The target was a DUF3006 domain-containing protein from Tissierellia.

Target sequence (residues cited without a prefix): MKGVVDRIEGEYVVLEVEDKILNFKINLFPPDIEEGDVVEEKNGQFFILKEETYIRKESIEKMFRDLLE

Starting antibody Fv (heavy chain H: and light chain L:, each numbered sequentially): VH: QVQLQQSAAELARPGASVKMSCKASGYTFTDYRTHWIKQRPGQGLEWIGYIYLSYDEIEYNQKFRDKTTLTADKSSSTAYMQLSSLTSEDSAVYYCARRLRGSTTLAYWGQGTLVTVSA VL: QAVVTQESALTTSPGETVTLTCRSSTGAVTRGLSANWVQEKPDHLFTGLIGGRGNRVPGVPARFSGSLIGDKAALTITGAQTEDEAIYFCALYRFYFYVFGGGTKLTVL

Here is the predicted structure of the unmutated complex.
Amino acid sequence: MKGVVDRIEGEYVVLEVEDKILNFKINLFPPDIEEGDVVEEKNGQFFILKEETYIRKESIEKMFRDLLE
Amino acid sequence: QVQLQQSAAELARPGASVKMSCKASGYTFTDYRTHWIKQRPGQGLEWIGYIYLSYDEIEYNQKFRDKTTLTADKSSSTAYMQLSSLTSEDSAVYYCARRLRGSTTLAYWGQGTLVTVSA
Amino acid sequence: QAVVTQESALTTSPGETVTLTCRSSTGAVTRGLSANWVQEKPDHLFTGLIGGRGNRVPGVPARFSGSLIGDKAALTITGAQTEDEAIYFCALYRFYFYVFGGGTKLTVL
Repeated sequence: MKGVVDRIEGEYVVLEVEDKILNFKINLFPPDIEEGDVVEEKNGQFFILKEETYIRKESIEKMFRDLLE
Repeated sequence: QVQLQQSAAELARPGASVKMSCKASGYTFTDYRTHWIKQRPGQGLEWIGYIYLSYDEIEYNQKFRDKTTLTADKSSSTAYMQLSSLTSEDSAVYYCARRLRGSTTLAYWGQGTLVTVSA
Repeated sequence: QAVVTQESALTTSPGETVTLTCRSSTGAVTRGLSANWVQEKPDHLFTGLIGGRGNRVPGVPARFSGSLIGDKAALTITGAQTEDEAIYFCALYRFYFYVFGGGTKLTVL
């Protein structure tokens, strides 16, 4: 399962997977997890996909610049 | 207790390099990004970058990419920042910091390392 | 280039409510632009106070609260105390990147 961290609410990570919103306990994620991280589930544990996160971060940063112009 | 202990003040000449340290305790060092921040006298704060060992990730503010080198040692739970080709504009206090779990807030800061560059 | 603007100085008295603001040159401060608050006390003592969703760092007194007011972020101290005399920095977070304001020097007389 692959998804994007939408937000963090207390003890839960809100994950967007395709067109669904799923909640998972925060202890299933790396401790320094943040909004916008792309993650993949392996054996009940989530891992940050650093290259995909980086690509997504660059795309969104460009979108924010364009929006604010 | 989360603690970040930084190395002592540095006095250096223009053109030299200095390397400072940030020793983490009270948490698993490799699990969190270690951020670095610069404060010049009378100036605000500038974010320099971070190192994140669990993912072998280093990110720099573009302004500091040619000035700074971030490294770390897992076995001693210590992050390092080296400043190269020093000028008077590098005279500042430099901090390491860590975020609060599940937040963007830089909650925990080291005490700072003063770097003074003088001829 | 993004510039984060704060009041340079504010003066208040013990027991008073004071609000510090934080504005971005690139647009309104919203939930998507996480505003964070950091306190500097004498001898370069920095601590985080408030996160982008208004959550206080553990140990931060309840008199500190974060909010959005119009197009700005705000830090409110309800019932200021003399030990709250400090410099307060706003930091806007955008995916791995922090932009700090110039800081507000709060004097409590």

Every structure and every effect on binding described here was predicted by computation, and none was measured.

## Variant 1: L:Phe95 to Asn

With L:Phe95 changed to Asn in CDR-L3, the antibody was predicted to bind more weakly than the starting design. The phenyl ring had rested against the target's Ile60 and Phe64, a natural match between nonpolar surfaces. The variant could not be placed reliably on the target, so the contacts of the asparagine were unknown. In this setting, a small polar amide was probably a poor replacement for that hydrophobic contact. The starting design remained the baseline.

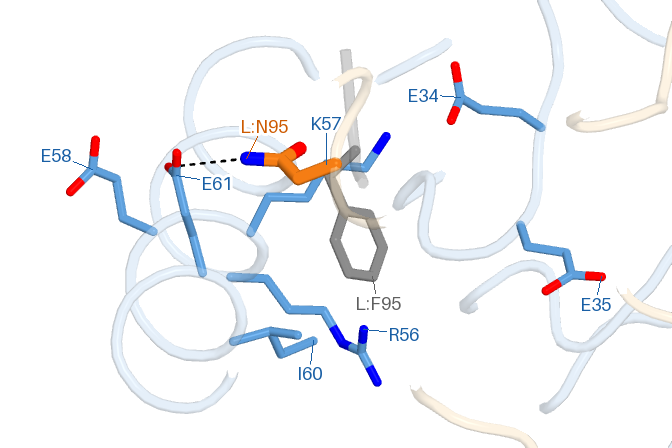
L:Phe95 to Asn, with the old side chain in gray, the new one in orange and target residues, including Lys57, Ile60 and Glu61, in blue. Dashes in these pictures mark polar contacts in a single prediction; the description keeps to bonds found in a majority of the models.

## Variant 2: L:Tyr96 to Lys

The neighbouring substitution, L:Tyr96 to Lys, was predicted to be helpful and was carried forward. The tyrosine had lain against Glu34, Thr53 and Lys57 and hydrogen-bonded to Asp37, whereas the lysine only grazed Tyr54.

That local loss did not explain the improvement, but the antibody also shifted on the target. H:Gly102 gained a backbone-to-backbone hydrogen bond with Pro31, while H:Tyr52 lost its packing against Asp32 and H:Arg99 its packing against Glu34. The benefit may therefore have come from the way the whole interface settled once the ring was gone.

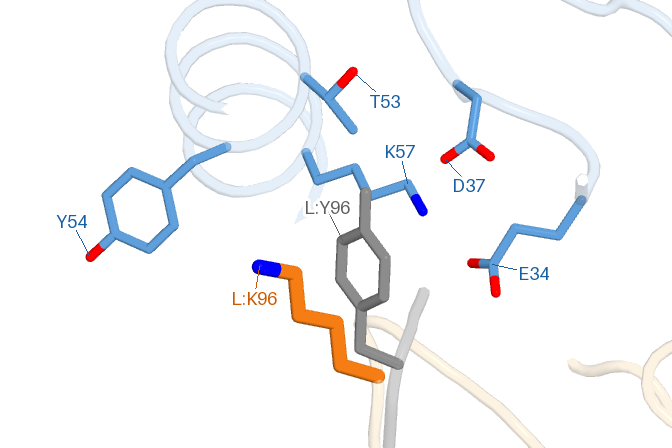
L:Tyr96 to Lys, shown with target residues Glu34, Asp37, Thr53, Tyr54 and Lys57.

## Variant 3: H:Arg101 to Phe

Changing H:Arg101 to Phe in CDR-H3 made the modelled interaction far weaker. The arginine had packed against Pro31 in a target loop, and no dependable arrangement emerged with phenylalanine. Aromatic rings often pair well with proline, so the result suggested that this site needed something else that arginine offered, perhaps flexibility or positive charge near an acidic loop. The baseline kept its arginine.

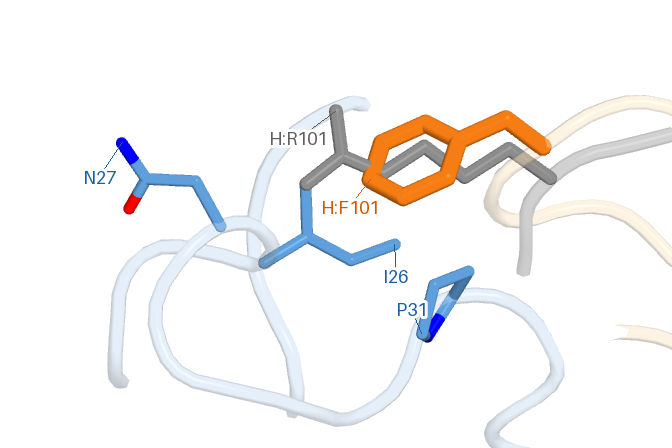
H:Arg101 to Phe, with the target's Ile26, Asn27 and Pro31.

## Variant 4: H:Gly102 to Glu

H:Gly102 to Glu, also in CDR-H3, was predicted to be very harmful and was dropped. The glycine had supplied the new backbone hydrogen bond to Pro31, but the variant's position on the target was uncertain. Glutamate can in principle make the same bond, which pointed to its side chain as the problem. A long, charged group may have fitted poorly near the nonpolar Ile8 and Ile26, or been repelled by the acidic residues of the target loop.

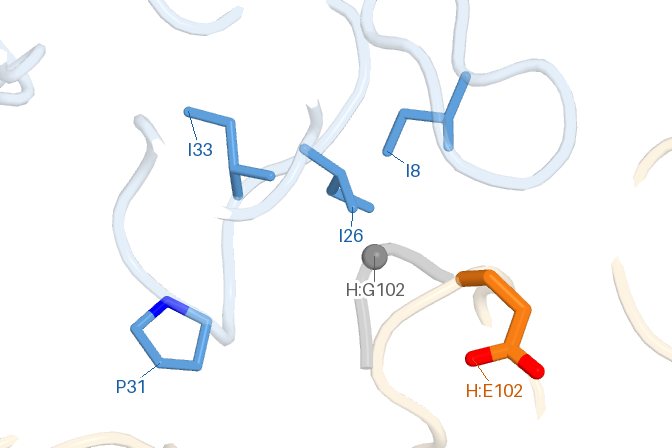
H:Gly102 to Glu, among target residues Ile8, Ile26, Pro31 and Ile33.

## Variant 5: L:Leu33 to Phe

In CDR-L1, L:Leu33 to Phe was predicted to be harmless but brought no clear gain. The leucine had made only glancing contact with the target's Phe64, and the larger ring found no consistent partner. The position appeared to lie at the margin of the interface, where extra hydrophobic surface had little to cover. The baseline was unchanged.

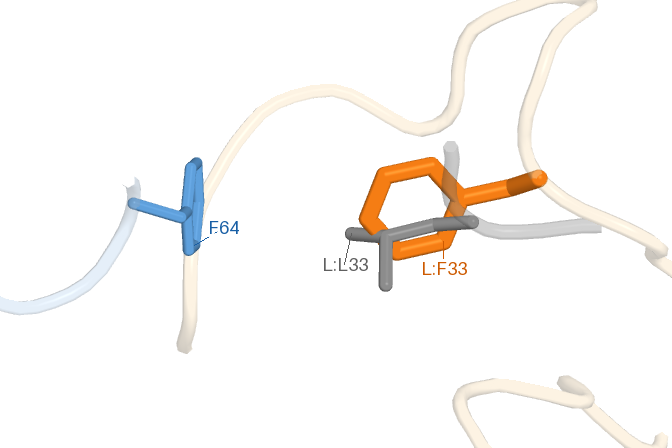
L:Leu33 to Phe, drawn with the target's Phe64.

## Variant 6: H:Arg99 to Leu

The variant carrying H:Arg99 to Leu was predicted to bind far more weakly. From CDR-H3, the arginine had formed salt bridges with Asp32 and Glu34 and a hydrogen bond to the backbone of Asp32. With leucine, no convincing complex was obtained. A hydrocarbon side chain can neither balance carboxylates nor donate hydrogen bonds, so the likely cause was the loss of a polar anchor on this loop. H:Arg99 was retained.

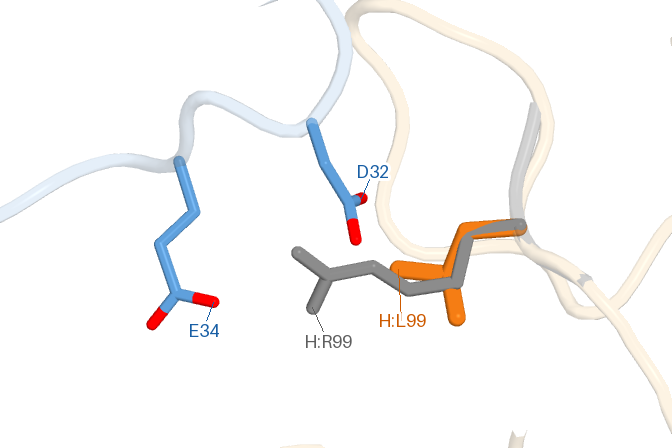
H:Arg99 to Leu, with the variant superimposed on the baseline's pose beside target residues Asp32 and Glu34.

## Variant 7: H:Asp31 to Asn

After the substitution of H:Asp31 to Asn in CDR-H1, the modelled interaction became much weaker, and the aspartate stayed. Both side chains packed against the target's Pro31, so the contacts did not account for the difference. The two residues are nearly alike in shape but differ in charge and hydrogen bonding. An effect on electrostatics or on the conformation of the CDR was possible, though unproven.

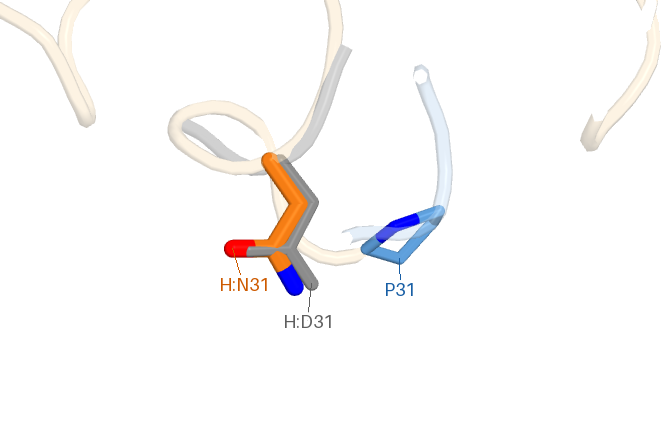
H:Asp31 to Asn, next to the target's Pro31.

## Variant 8: H:Tyr52 to Ser

H:Tyr52 to Ser, in CDR-H2, was predicted to be strongly harmful. In the baseline the tyrosine merely brushed Pro30, Asp32 and Ile48, yet the serine variant had no well-defined binding mode. Such light contacts hardly explained so large an effect. The ring may have filled space or supported neighbouring antibody residues in a way that serine could not. The substitution was not kept.

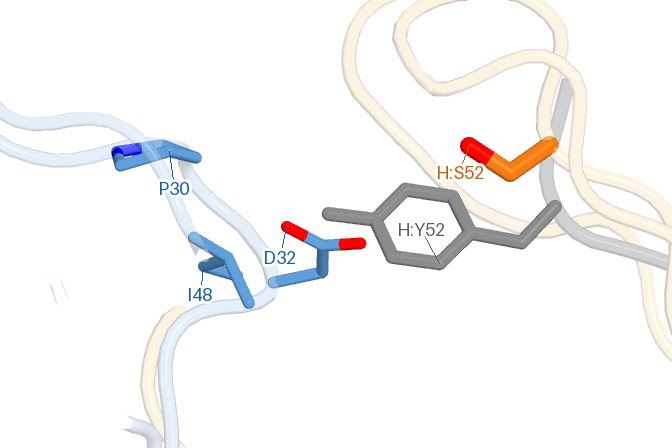
H:Tyr52 to Ser, shown with Pro30, Asp32 and Ile48 of the target.

## Variant 9: L:Phe95 to Asn

L:Phe95 to Asn was tried again, now alongside L:Lys96, and this time the antibody was predicted to bind more tightly. The variant became the baseline.

The phenylalanine's surroundings had changed since the first variant. It still touched Ile60, but it now lay against the charged Lys57 and Glu61 and no longer packed against Phe64. The asparagine kept the contact with Glu61, and its amide plausibly suited this more polar part of the target helix. The same substitution thus had opposite predicted effects, depending on the residue next to it.

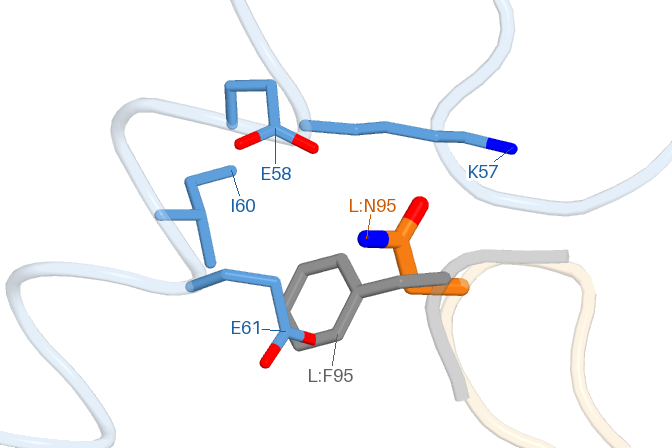
L:Phe95 to Asn, with target residues Lys57, Glu58, Ile60 and Glu61.

## Variant 10: L:Lys96 to Arg

L:Lys96 to Arg made the modelled interaction stronger and was adopted. Where the lysine had scarcely reached Tyr54, the arginine packed against that residue and formed a salt bridge with Glu58, one helical turn away. Both side chains are positive, so the gain probably came from geometry. Arginine reaches farther and ends in a flat guanidinium group that suits both aromatic rings and carboxylates.

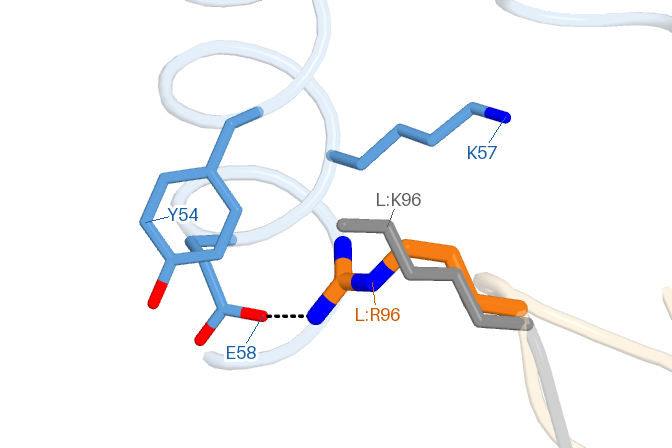
L:Lys96 to Arg, beside the target's Tyr54, Lys57 and Glu58.

## Variant 11: H:Gly102 to Ala and L:Thr30 to Gly

Made together, H:Gly102 to Ala and L:Thr30 to Gly were predicted to be helpful, and both entered the baseline. The alanine preserved the backbone hydrogen bond with Pro31 and added packing against Ile8, on a strand, and Ile26, in a helix. In CDR-L1, neither L:Thr30 nor its replacement had a lasting contact with the target. Elsewhere, H:Arg33 lost its packing against Asp32.

A methyl group filling a small nonpolar space was a reasonable explanation, and one consistent with the poor result for glutamate there. Neither substitution was tested alone, however, so the gain could not be assigned to either.

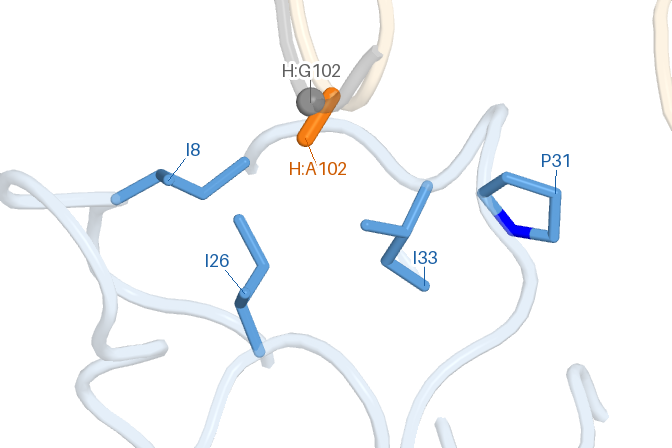
H:Gly102 to Ala, drawn with target residues Ile8, Ile26, Pro31 and Ile33.

## Variant 12: H:Arg33 to Tyr

With H:Arg33 changed to Tyr in CDR-H1, predicted binding was far weaker, and the baseline stood. The arginine had formed salt bridges with Asp32 and Glu34. It had also hydrogen-bonded to the backbone of Asp32, while its own backbone bonded to the same residue. The tyrosine variant yielded no trustworthy placement. Tyrosine can donate a hydrogen bond but has no positive charge, which this loop appeared to need here as it did at H:Arg99.

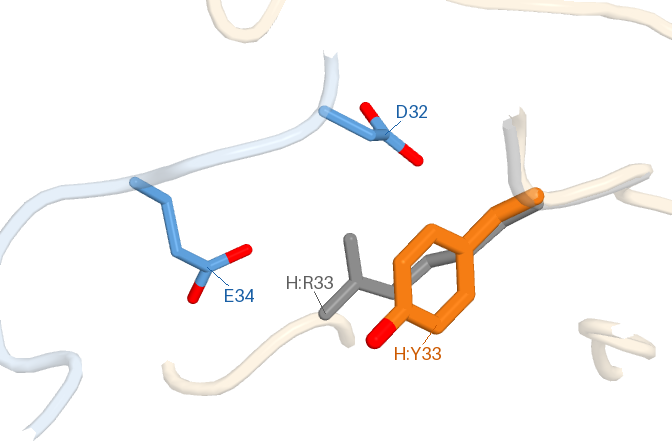
H:Arg33 to Tyr, with the variant overlaid on the baseline's pose near the target's Asp32 and Glu34.

## Variant 13: L:Tyr93 to Asn

The CDR-L3 substitution L:Tyr93 to Asn was predicted to be highly harmful and was discarded. The tyrosine had both packed against Glu34 and hydrogen-bonded to it, whereas the shorter asparagine only skimmed Glu34 and Phe64.

The antibody also moved. L:Arg96 left Tyr54 and Glu58, packing instead against Glu34 and forming a salt bridge with Asp37. These new contacts evidently did not compensate, which suggested that the tyrosine both held Glu34 and helped keep CDR-L3 aligned with the helix.

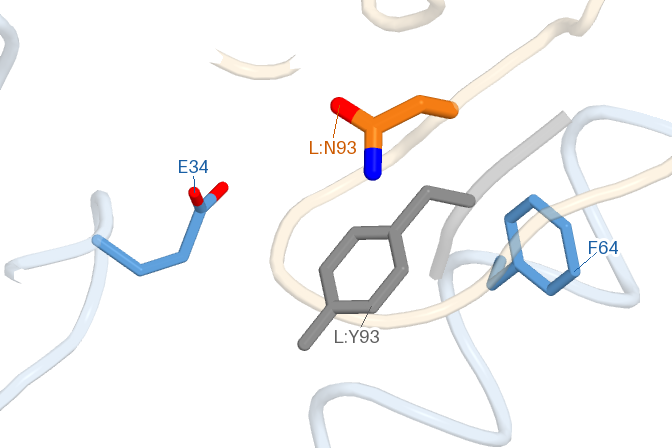
L:Tyr93 to Asn, with Glu34 and Phe64 of the target.

## Variant 14: H:Glu57 to Asp

Shortening H:Glu57 to Asp in CDR-H2 left the modelled interaction about the same. Either acidic residue rested against Lys50, whose long, flexible side chain could probably accommodate the difference in reach. Because both were negative, the comparison did not show whether the charge mattered. The glutamate remained in the baseline.

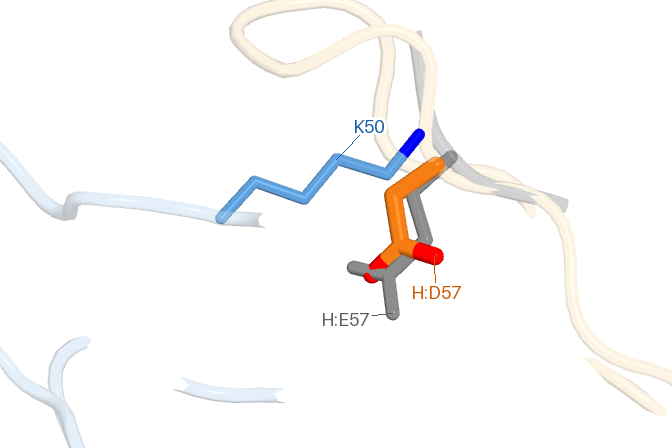
H:Glu57 to Asp, alongside the target's Lys50.

## Variant 15: L:Asn95 to Gln

Lengthening L:Asn95 to Gln gave an antibody predicted to bind more weakly. In the baseline as it now stood, the asparagine lay against Lys57 and hydrogen-bonded to Glu58. Glutamine kept the Lys57 contact but lost the hydrogen bond, while H:Arg33 regained its packing against Asp32. The extra methylene probably carried the amide out of position for Glu58. The asparagine was kept.

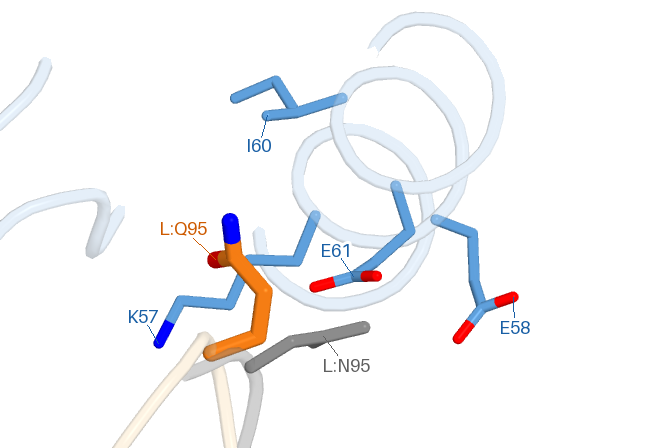
L:Asn95 to Gln, shown with target residues Lys57, Glu58, Ile60 and Glu61.

## The final design

The best design was variant 11, which was predicted to bind far more tightly than the starting antibody and had a confidently modelled interface. Relative to the start, it carried H:Gly102 to Ala, L:Thr30 to Gly, L:Phe95 to Asn and L:Tyr96 to Arg.

Final sequence: VH: QVQLQQSAAELARPGASVKMSCKASGYTFTDYRTHWIKQRPGQGLEWIGYIYLSYDEIEYNQKFRDKTTLTADKSSSTAYMQLSSLTSEDSAVYYCARRLRASTTLAYWGQGTLVTVSA VL: QAVVTQESALTTSPGETVTLTCRSSTGAVGRGLSANWVQEKPDHLFTGLIGGRGNRVPGVPARFSGSLIGDKAALTITGAQTEDEAIYFCALYRNRFYVFGGGTKLTVL

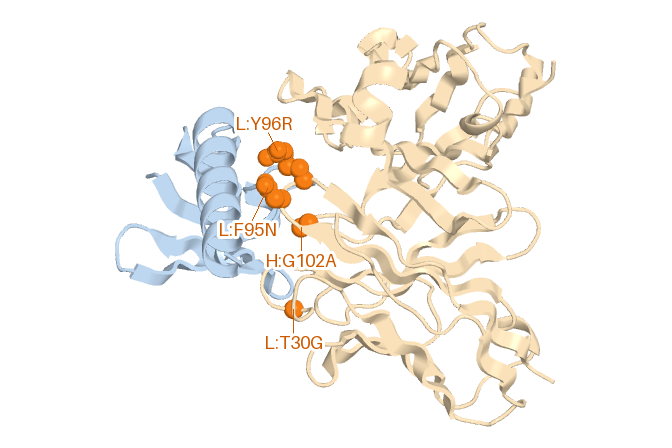
The whole final complex, with the target in pale blue, the antibody in pale orange and the side chains that differ from the start as orange spheres.

## What the predictions favored

At the target loop from Pro30 to Glu34, the predictions favored positive charge and long hydrogen-bond donors. H:Arg33 and H:Arg99 paired with Asp32 and Glu34, and L:Tyr93 also held Glu34. H:Asp31, H:Tyr32 and H:Arg101 lay against Pro31. Beside them, a small residue was favored: H:Ala102 bonded to Pro31 through its backbone and touched Ile8 and Ile26, although its benefit was seen only together with L:Gly30.

Along the target helix, the preference was for polar side chains of suitable length. L:Arg96 engaged Tyr54 and Glu58, L:Asn95 engaged Lys57 and Glu58, and L:Arg94 paired with Glu61. The asparagine was favored only after L:Tyr96 had been replaced. CDR-H2 completed the interface at Ile48 and Lys50 through H:Tyr55, H:Asp56 and H:Glu57, the last of which tolerated aspartate. H:Tyr32, H:Tyr55, H:Asp56 and L:Arg94 were never varied, so their preferences remained unknown.

The predictions argued against exchanging the heavy chain's interface arginines for uncharged residues, placing a large acidic side chain at H:102, shrinking H:Tyr52 or L:Tyr93, neutralizing H:Asp31 and lengthening L:Asn95.